Designing an antibody Fv against a bacterial DUF4267 domain-containing protein

The starting design is an antibody Fv directed at a bacterial DUF4267 domain-containing protein. All structures and binding outcomes here are computed predictions, with no experimental measurement behind them.

Target sequence: MSFALSRLMSTATATYGVYALANPRHLGTAVDAKHAEDYDLLAQIFGVRDLAISSFGVTGRSEHTVATAMRIRIICDVGDAVLLSARARDDEARAMVLGVTLGWAALNFLALRLDRRRAKRG

Starting design: VH: QVQLVQSGAEVKKPGASVKVSCKASGYSILFNPIHWVRQAPGQGLEWMGYIFFLGGITKYAQNFQDRVTMTRDTSISTAYMELSRLRSDDTAVYYCARPDYYYGGLEIDYWGQGTTVTVSS VL: DIVMSQSPSSLSASVGDRVTITCKSSQSLYYIDTNDDDLAWYQQKPGKSPKLLIYWADTRASGVPDRFSGSGSGTDFTLTISSLQPEDFATYYCQQKTSGRTFGQGTKLEIK

Predicted complex (target, then binder):
Amino acid sequence: MSFALSRLMSTATATYGVYALANPRHLGTAVDAKHAEDYDLLAQIFGVRDLAISSFGVTGRSEHTVATAMRIRIICDVGDAVLLSARARDDEARAMVLGVTLGWAALNFLALRLDRRRAKRG
Amino acid sequence: QVQLVQSGAEVKKPGASVKVSCKASGYSILFNPIHWVRQAPGQGLEWMGYIFFLGGITKYAQNFQDRVTMTRDTSISTAYMELSRLRSDDTAVYYCARPDYYYGGLEIDYWGQGTTVTVSS
Amino acid sequence: DIVMSQSPSSLSASVGDRVTITCKSSQSLYYIDTNDDDLAWYQQKPGKSPKLLIYWADTRASGVPDRFSGSGSGTDFTLTISSLQPEDFATYYCQQKTSGRTFGQGTKLEIK
């Protein structure tokens, strides 16, 4: 099973994608509780994006396909960190956004790096 | 149900350090910060800083930046505040406190019972 | 850090009086995307932890009587108690949450 760590991370991202489509209110509640409903469409857009990318990470037949999905995921995590932190209501919301998005980016990066090292040996 | 339980009272000498613990229970501990606030006898509330369990992200009040260290142990849901180079004017009740962004908004604040720290020679 | 300045430092009043407490911040607390302010008011009685009265500058917390109202925007904020009751004698604090959670120095409300 090649790129097992990257496929695991992609499965987790797909799970969030389904959650974001089913329960979009979570994003606004975390970022701006007073106006949480204003963020529902954004959460659903994130859900669609995350499902699309993660489908290639889960089911990709080549290591190149899975690695590309992971690189795109990392770029999205960093982009989300920049854009959402710039819009965060206060420094507590900003800290939470940065922790979640950059934490996910770091985990995806580590999974990809470990999988690539393993594939080099084989 | 969210509860914040703090460690017991401490008596310290000037120049020493104190480390107060705050055990949080209930839901959503990762996504709500633990704030530390102190109140000297007969004085007002003084915010010291916060820490998130997620990533250990901290912010310290400027007055405490060089003496305070906040840490956490996520496995036991406990936050810590350590204040070094204690002075007699650090005698106060130290509180941990937590909002509930996810279910209670800003109108539900959870406060620990307070930890009395006495600094005397 | 955002500095919060309250006035007056203490206030004597009688039951039934209208009381006004002011709070100034060193920086604007206004959040343009939602058109509200990161300002809260707390009430503290001796030996007790603070109790939230008002958040977002003008919104009463659950269970807070109608006689408490908040107003203001930007850097200038006001807590008003329209008809003082015996249980309202306490110390009142404003608090910002834009950057950290700094408190004003407090206003002690005493019975005349």
């Amino acid at each position: 099973m090649s790129f097992a760590l990257s496929r695991l991370m992609s499965t987790a991202t797909a799970t969030y994608g389904v959650y974001a489509l089913a329960n979009p209110r979570h994003l606004g509640t975390a970022v701006d509780a007073k106006h949480a409903e204003d963020y529902d469409l954004l959460a659903q857009i994130f859900g669609v994006r995350d499902l699309a990318i993660s489908s290639f990470g889960v089911t990709g037949r080549s290591e190149h396909t899975v690695a590309t999905a992971m690189r795109i995921r990392i770029i999205c995590d960093v982009g989300d960190a920049v854009l959402l932190s710039a819009r965060a209501r206060d420094d507590e919301a900003r800290a939470m956004v940065l922790g979640v998005t950059l934490g996910w980016a770091a985990l995806n990066f580590l999974a990809l790096r470990l999988d690539r090292r393993r594939a080099k040996r084989g | 149900q969210v509860q914040l339980v703090q460690s017991g009272a401490e008596v310290k000498k000037p120049g020493a350090s104190v480390k107060v613990s705050c055990k949080a229970s209930g839901y959503s501990i990762l996504f709500n910060p633990i704030h530390w606030v102190r109140q000297a006898p007969g004085q007002g509330l003084e915010w010291m800083g916060y820490i998130f369990f997620l990533g250990g992200i901290t912010k310290y009040a400027q007055n405490f930046q060089d003496r305070v260290t906040m840490t956490r142990d996520t496995s036991i849901s406990t936050a810590y505040m350590e204040l070094s180079r204690l002075r007699s004017d650090d005698t106060a009740v130290y509180y941990c406190a937590r909002p509930d962004y996810y279910y209670g908004g800003l109108e539900i604040d959870y406060w620990g019972q307070g930890t009395t720290v006495t600094v005397s020679s | 850090d955002i500095v919060m300045s309250q006035s007056p430092s203490s206030l004597s009043a009688s039951v039934g009086d209208r009381v006004t407490i002011t709070c100034k911040s060193s920086q604007s607390l206004y959040y343009i995307d939602t058109n509200d302010d990161d300002l809260a008011w707390y009430q503290q009685k001796p030996g007790k932890s603070p109790k939230l009265l008002i958040y977002w500058a003008d919104t009463r917390a659950s269970g807070v009587p109608d006689r408490f109202s908040g107003s203001g925007s930007g850097t200038d904020f006001t807590l008003t108690i329209s008809s003082l009751q015996p249980e309202d004698f306490a110390t009142y604090y404003c608090q910002q949450k834009t950057s950290g959670r700094t408190f004003g120095q407090g206003t002690k409300l005493e019975i005349k």

Binder residues are marked HC (heavy chain) or LC (light chain), and numbering is sequential along each chain.

The HC lies against a target helix, with HC F31, F52, L54 and I57 covering a nonpolar patch formed by target A95, M96, G99 and V100. The acidic residues at the start of that helix meet positive partners: target D90 pairs with LC K97, target D91 with HC K59, and target E92 with LC R101. HC H35 also hydrogen bonds to target E92. On the neighbouring loops, the aspartates of CDR-L1 form salt bridges with target K34, R87 and R89, while LC W56 rests against target K34.

Each design is made from, and compared with, the best one so far, called the template.

1. HC I108M puts a flexible methionine in place of a branched isoleucine in CDR-H3. Predicted affinity stays about the same. Neither side chain makes lasting contact with the target, so this exchange of nonpolar residues probably has little to act on. The starting design remains the template.

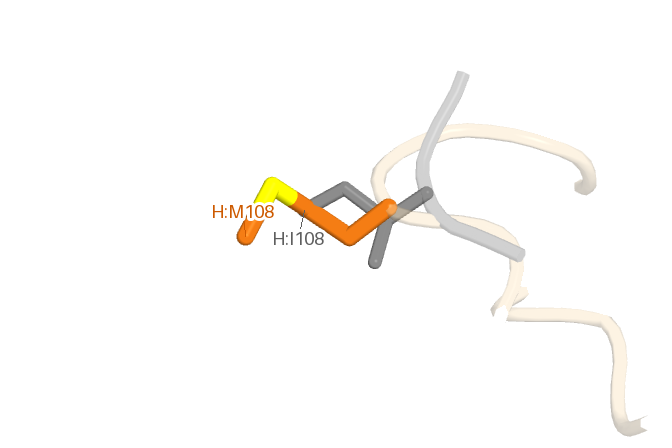
HC I108M, with the old side chain gray and the new one orange; target residues are blue in close-ups, but none is near enough to appear here. Dashes in these pictures mark polar contacts in a single prediction; the description keeps to bonds found in a majority of the models.

2. HC P33F in CDR-H1 comes together with HC L106S in CDR-H3, and predicted affinity rises. The proline only grazes target E92, whereas the phenylalanine packs against target E92 and A95, and HC F52 gives up its contact with E92. Neither residue at HC 106 holds a steady contact. The ring's better coverage of the helix is a plausible cause, though the replacements are not tested separately. Both enter the template.

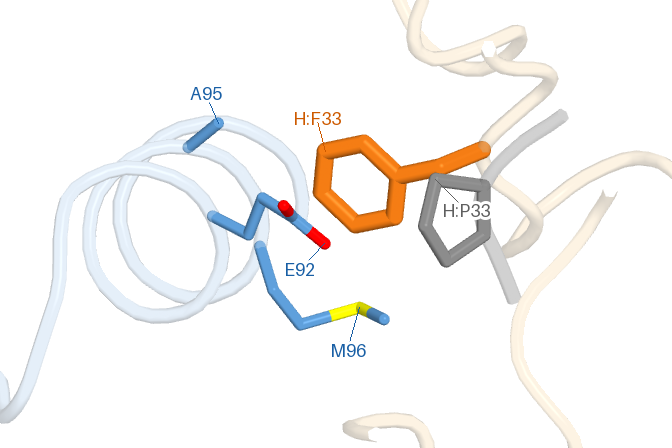
HC P33F beside target E92, A95 and M96.

3. LC Y31H and LC T34Y, both in CDR-L1, leave predicted affinity essentially unchanged. The histidine keeps the packing against target R89 but loses a hydrogen bond to the backbone of target R87. At LC 34, tyrosine still touches target D32, leaves target H35, and packs against R89 instead of hydrogen bonding to it. The changes may balance, or simply matter little. Neither is kept.

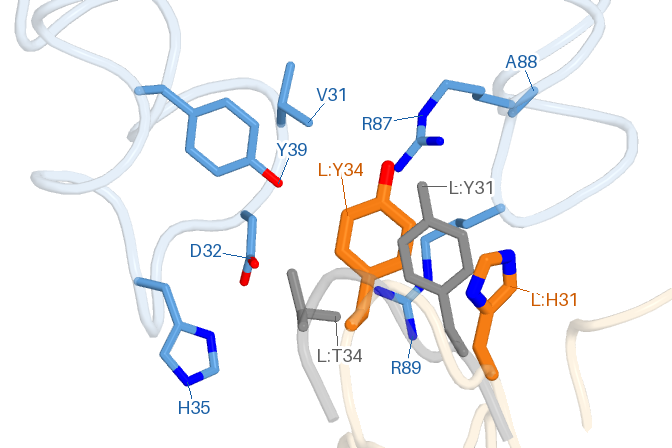
LC Y31H and T34Y among target residues including D32, H35, R87 and R89.

4. LC D33E lengthens an acidic side chain in CDR-L1, and the design is expected to bind about as well as the template. The charge is preserved, and both residues only brush target R87, so the extra reach finds no new partner. The aspartate stays.

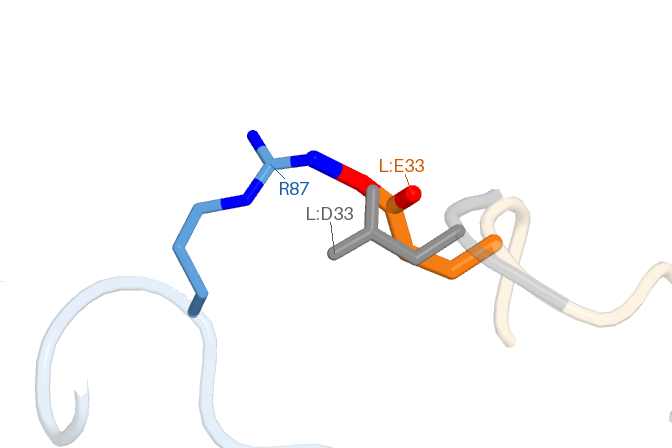
LC D33E next to target R87.

5. HC G105P, in CDR-H3, is expected to make a stronger binder. Glycine has no stable contact here, but the proline ring packs against target E92, A93 and M96. HC F33 and Y101 also reach target M96, and HC S106 gains a hydrogen bond to target D90, although HC I57 leaves target A95 and LC Y31 loses its bond to target R87. Proline probably both fills space against the helix and stiffens the loop in a useful shape. This design becomes the template.

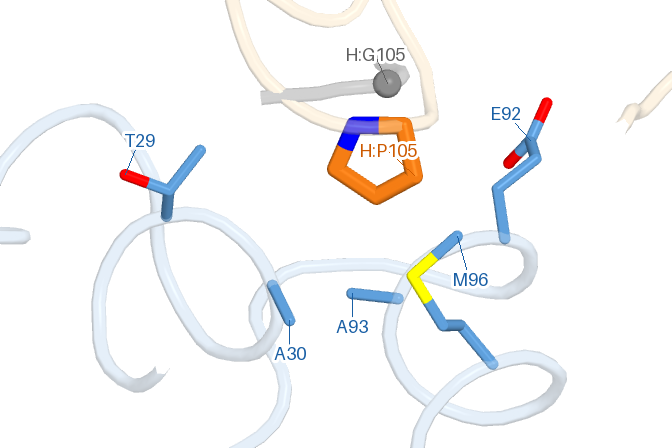
HC G105P with target T29, A30, E92, A93 and M96.

6. HC Y103D trades an aromatic ring for a negative charge in CDR-H3, and predicted affinity falls. The tyrosine merely skims target A33, and the aspartate finds no steady partner. Further along the loop, however, HC P105 loses its packing against target E92 and A93, and HC S106 its hydrogen bond to target D90. The tyrosine may therefore help position its neighbours, and it is retained.

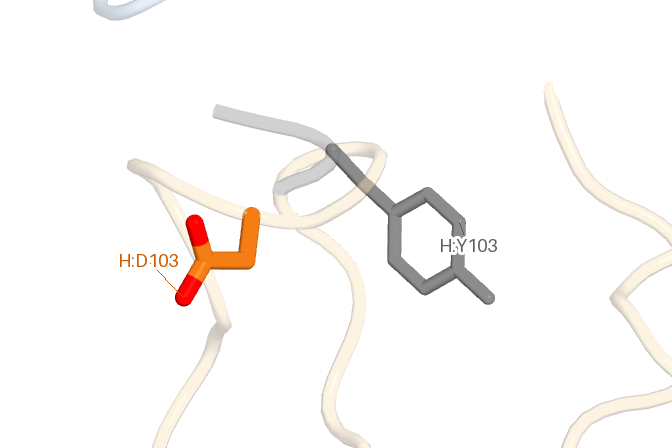
HC Y103D, with the old binder laid onto the new pose and no target residue close enough to draw.

7. HC K59N in CDR-H2 is combined with LC R101Y in CDR-L3. Predicted affinity falls sharply. In the template, the lysine forms a salt bridge with target D91 and the arginine with target E92. The new design cannot be placed reliably on the target, so its contacts are unknown. Removing positive charge opposite an acidic stretch is the likely problem, but this design cannot apportion the blame. Both replacements are dropped.

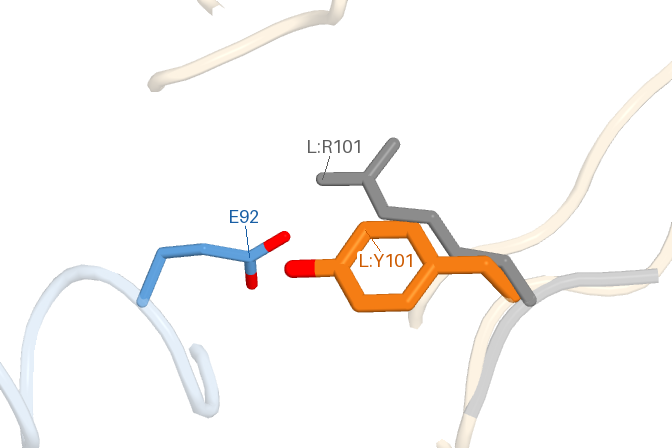
LC R101Y near target E92, with the variant laid onto the earlier design's pose.

8. With HC F31L in CDR-H1 and LC T34Y in CDR-L1, predicted affinity rises. The direct contacts do not explain why: the phenylalanine's packing against target V100 gives way to a light touch on target M96 and V100, and LC 34 loses its contact with target H35. CDR-L1 does rearrange. LC D36 releases target K34, H35 and R89, while LC D37 gains packing and a salt bridge with K34, and LC N35 settles against R89. Neither replacement can be credited alone, and both join the template.

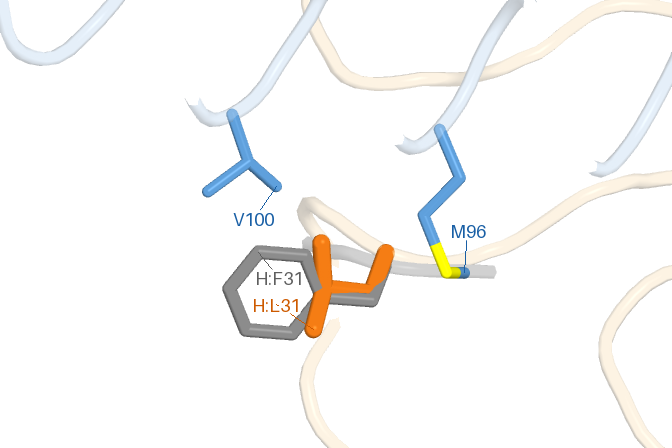
HC F31L beside target M96 and V100.

9. LC N35Q in CDR-L1 and LC W56Q in CDR-L2 give a design expected to be a much weaker binder. LC 35 loses its packing against target R89. At LC 56, tryptophan covers target A33 and K34, whereas glutamine reaches only K34. New salt bridges form from LC D36 and D58, but HC H35 and L54 lose packing on the target helix. Loss of the broad ring may unsettle the fit, although either replacement could contribute. The template stands.

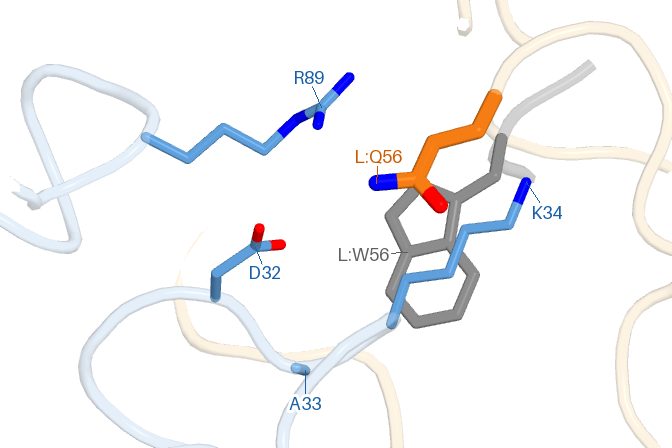
LC W56Q with target D32, A33, K34 and R89.

10. LC T98Y introduces a bulky ring into CDR-L3, and predicted affinity falls. Neither residue contacts the target steadily, which suggests an indirect effect. HC H35 loses its hydrogen bond to target E92, and the CDR-L1 contacts around target K34 and R89 are reshuffled. The larger side chain may disturb the surrounding loops. Threonine is kept.

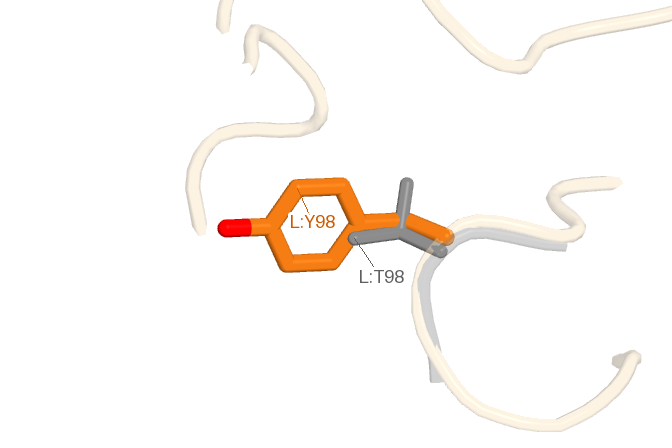
LC T98Y, with no target residue near enough to be shown.

11. LC D36A removes a negative charge from CDR-L1. The result is expected to be a weaker binder, even though the aspartate has no steady contact in the template and the alanine packs against target K34. LC D37 loses its own packing there, LC Y34 replaces LC N35 against target R89, and HC L54 leaves target V100. The aspartate may support the loop's shape or attract the basic patch from a distance, but the contacts do not settle this. The replacement is discarded.

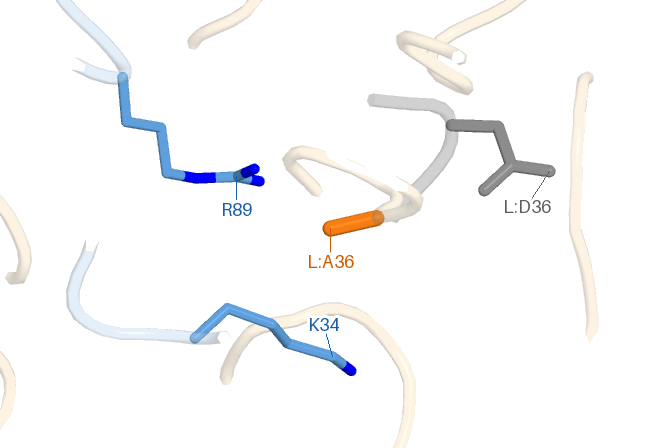
LC D36A near target K34 and R89, with the old binder laid onto the new pose.

12. LC D37N turns the next aspartate of CDR-L1 into a neutral amide, and predicted affinity holds about level. The aspartate forms salt bridges with target K34 and R89, which the asparagine hardly touches. Meanwhile, LC Y31 gains packing against R89 and a hydrogen bond to the backbone of target R87, and LC N35 makes a backbone hydrogen bond to K34. These may make up for the lost bridges. The template is unchanged.

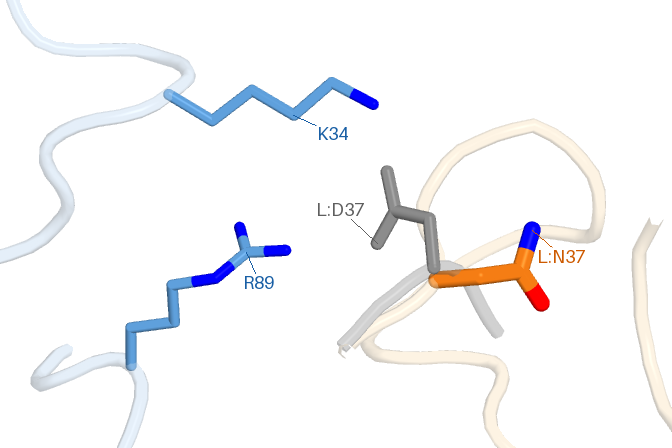
LC D37N beside target K34 and R89.

13. LC W56L puts a smaller nonpolar residue in CDR-L2, and predicted affinity falls. Like glutamine in design 9, leucine keeps contact with target K34 but loses target A33. Again HC H35 stops packing against target E92, and HC L54 against target V100. Since a polar and a nonpolar replacement share these losses, the size and flat shape of tryptophan probably matter more than hydrophobicity alone. It stays in the template.

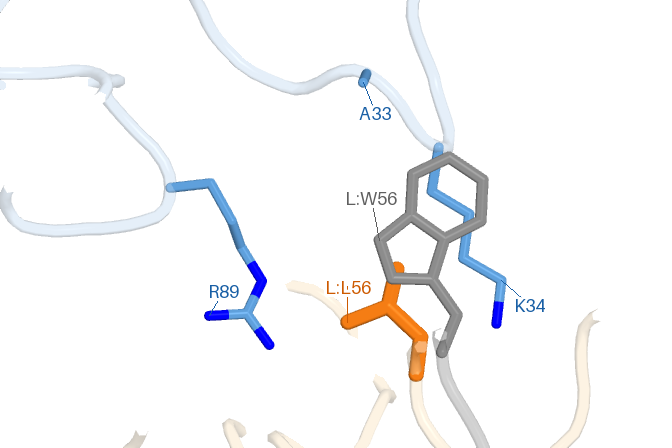
LC W56L with target A33, K34 and R89.

14. LC R101Y, in CDR-L3, is now made alone, and the design is expected to be a far weaker binder. Tyrosine packs against target E92 and hydrogen bonds to it, but cannot reproduce the arginine's salt bridge. HC H35 also loses its hold on E92, and HC F33 on target M96, while HC Y50 gains a hydrogen bond to E92. A carboxylate this enclosed probably needs a positive partner. This replacement could account for design 7, leaving the effect of HC K59N unknown. Arginine is retained.

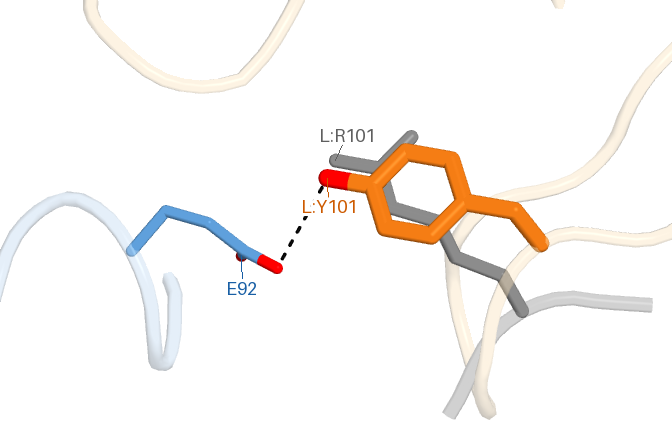
LC R101Y next to target E92.

15. HC I57L moves a side-chain branch in CDR-H2, with no appreciable change in predicted affinity. Isoleucine has no lasting contact in the template, and leucine only just reaches target A95. Their similar size and chemistry seem to serve equally at this edge of the interface. The replacement is not carried forward.

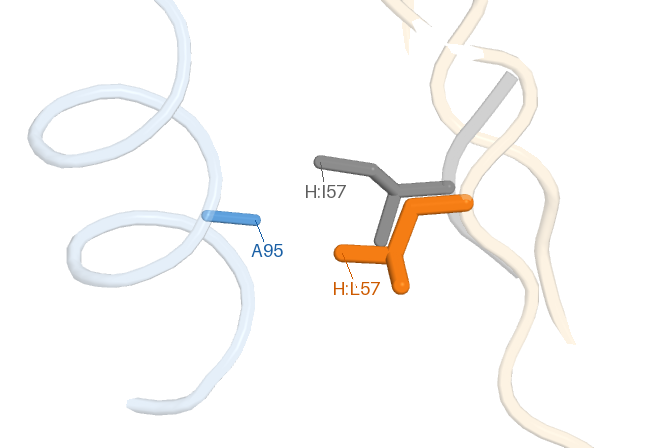
HC I57L beside target A95.

16. LC D37S places a small polar residue in CDR-L1, and predicted affinity is about the same. The salt bridges to target K34 and R89 disappear, leaving a faint contact with R89. As in design 12, LC Y31 engages target R87 and R89, which suggests that this loop has alternative ways to meet the target. The template keeps its aspartate.

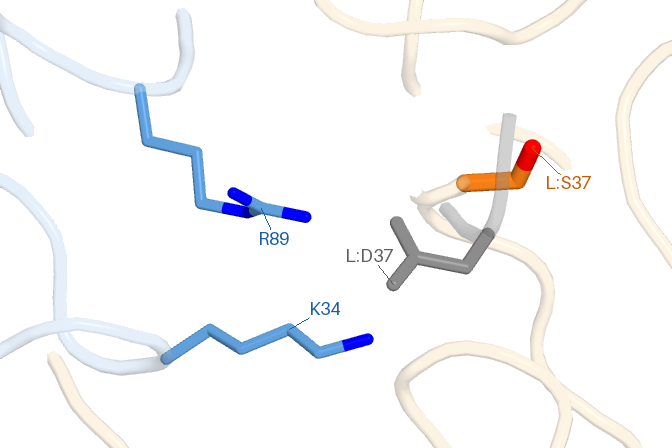
LC D37S with target K34 and R89.

The best design overall is design 8, which carries HC F31L, P33F, G105P and L106S together with LC T34Y. It is expected to be a far stronger binder than the starting design, and its interface is modelled with moderate confidence.

Final design: VH: QVQLVQSGAEVKKPGASVKVSCKASGYSILLNFIHWVRQAPGQGLEWMGYIFFLGGITKYAQNFQDRVTMTRDTSISTAYMELSRLRSDDTAVYYCARPDYYYGPSEIDYWGQGTTVTVSS VL: DIVMSQSPSSLSASVGDRVTITCKSSQSLYYIDYNDDDLAWYQQKPGKSPKLLIYWADTRASGVPDRFSGSGSGTDFTLTISSLQPEDFATYYCQQKTSGRTFGQGTKLEIK

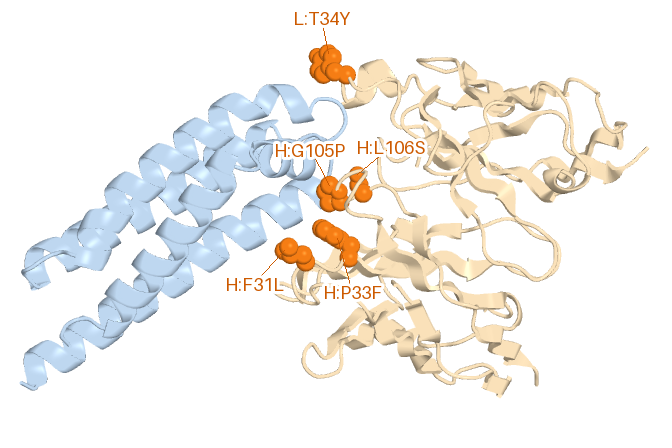
The whole final complex, with the target pale blue, the binder pale orange and the side chains that differ from the start as orange spheres.

Against this target, the predictions favor close nonpolar packing along the helix from target E92 to V100. Proline at HC 105 is the one replacement that raises predicted affinity by itself. Around it, aromatic rings at HC 33, 50, 52 and 101 and leucine at HC 54 cover the helix. The predictions also favor positive charges opposite the acidic stretch, most clearly arginine at LC 101 against target E92, supported by a hydrogen bond from HC H35. HC K59 pairs with target D91, and LC K97 and HC S106 with target D90, though none of these is tested alone. Over target A33 and K34, the broad ring of LC W56 is preferred.

The changes to avoid are removing the charge at LC 101, shrinking LC 56 and adding bulk at LC 98. HC Y103 and LC D36 are also best kept, despite having little direct contact. By contrast, LC 37 accepts small neutral polar residues, and conservative replacements at HC 57, HC 108 and LC 33 make little difference to predicted affinity.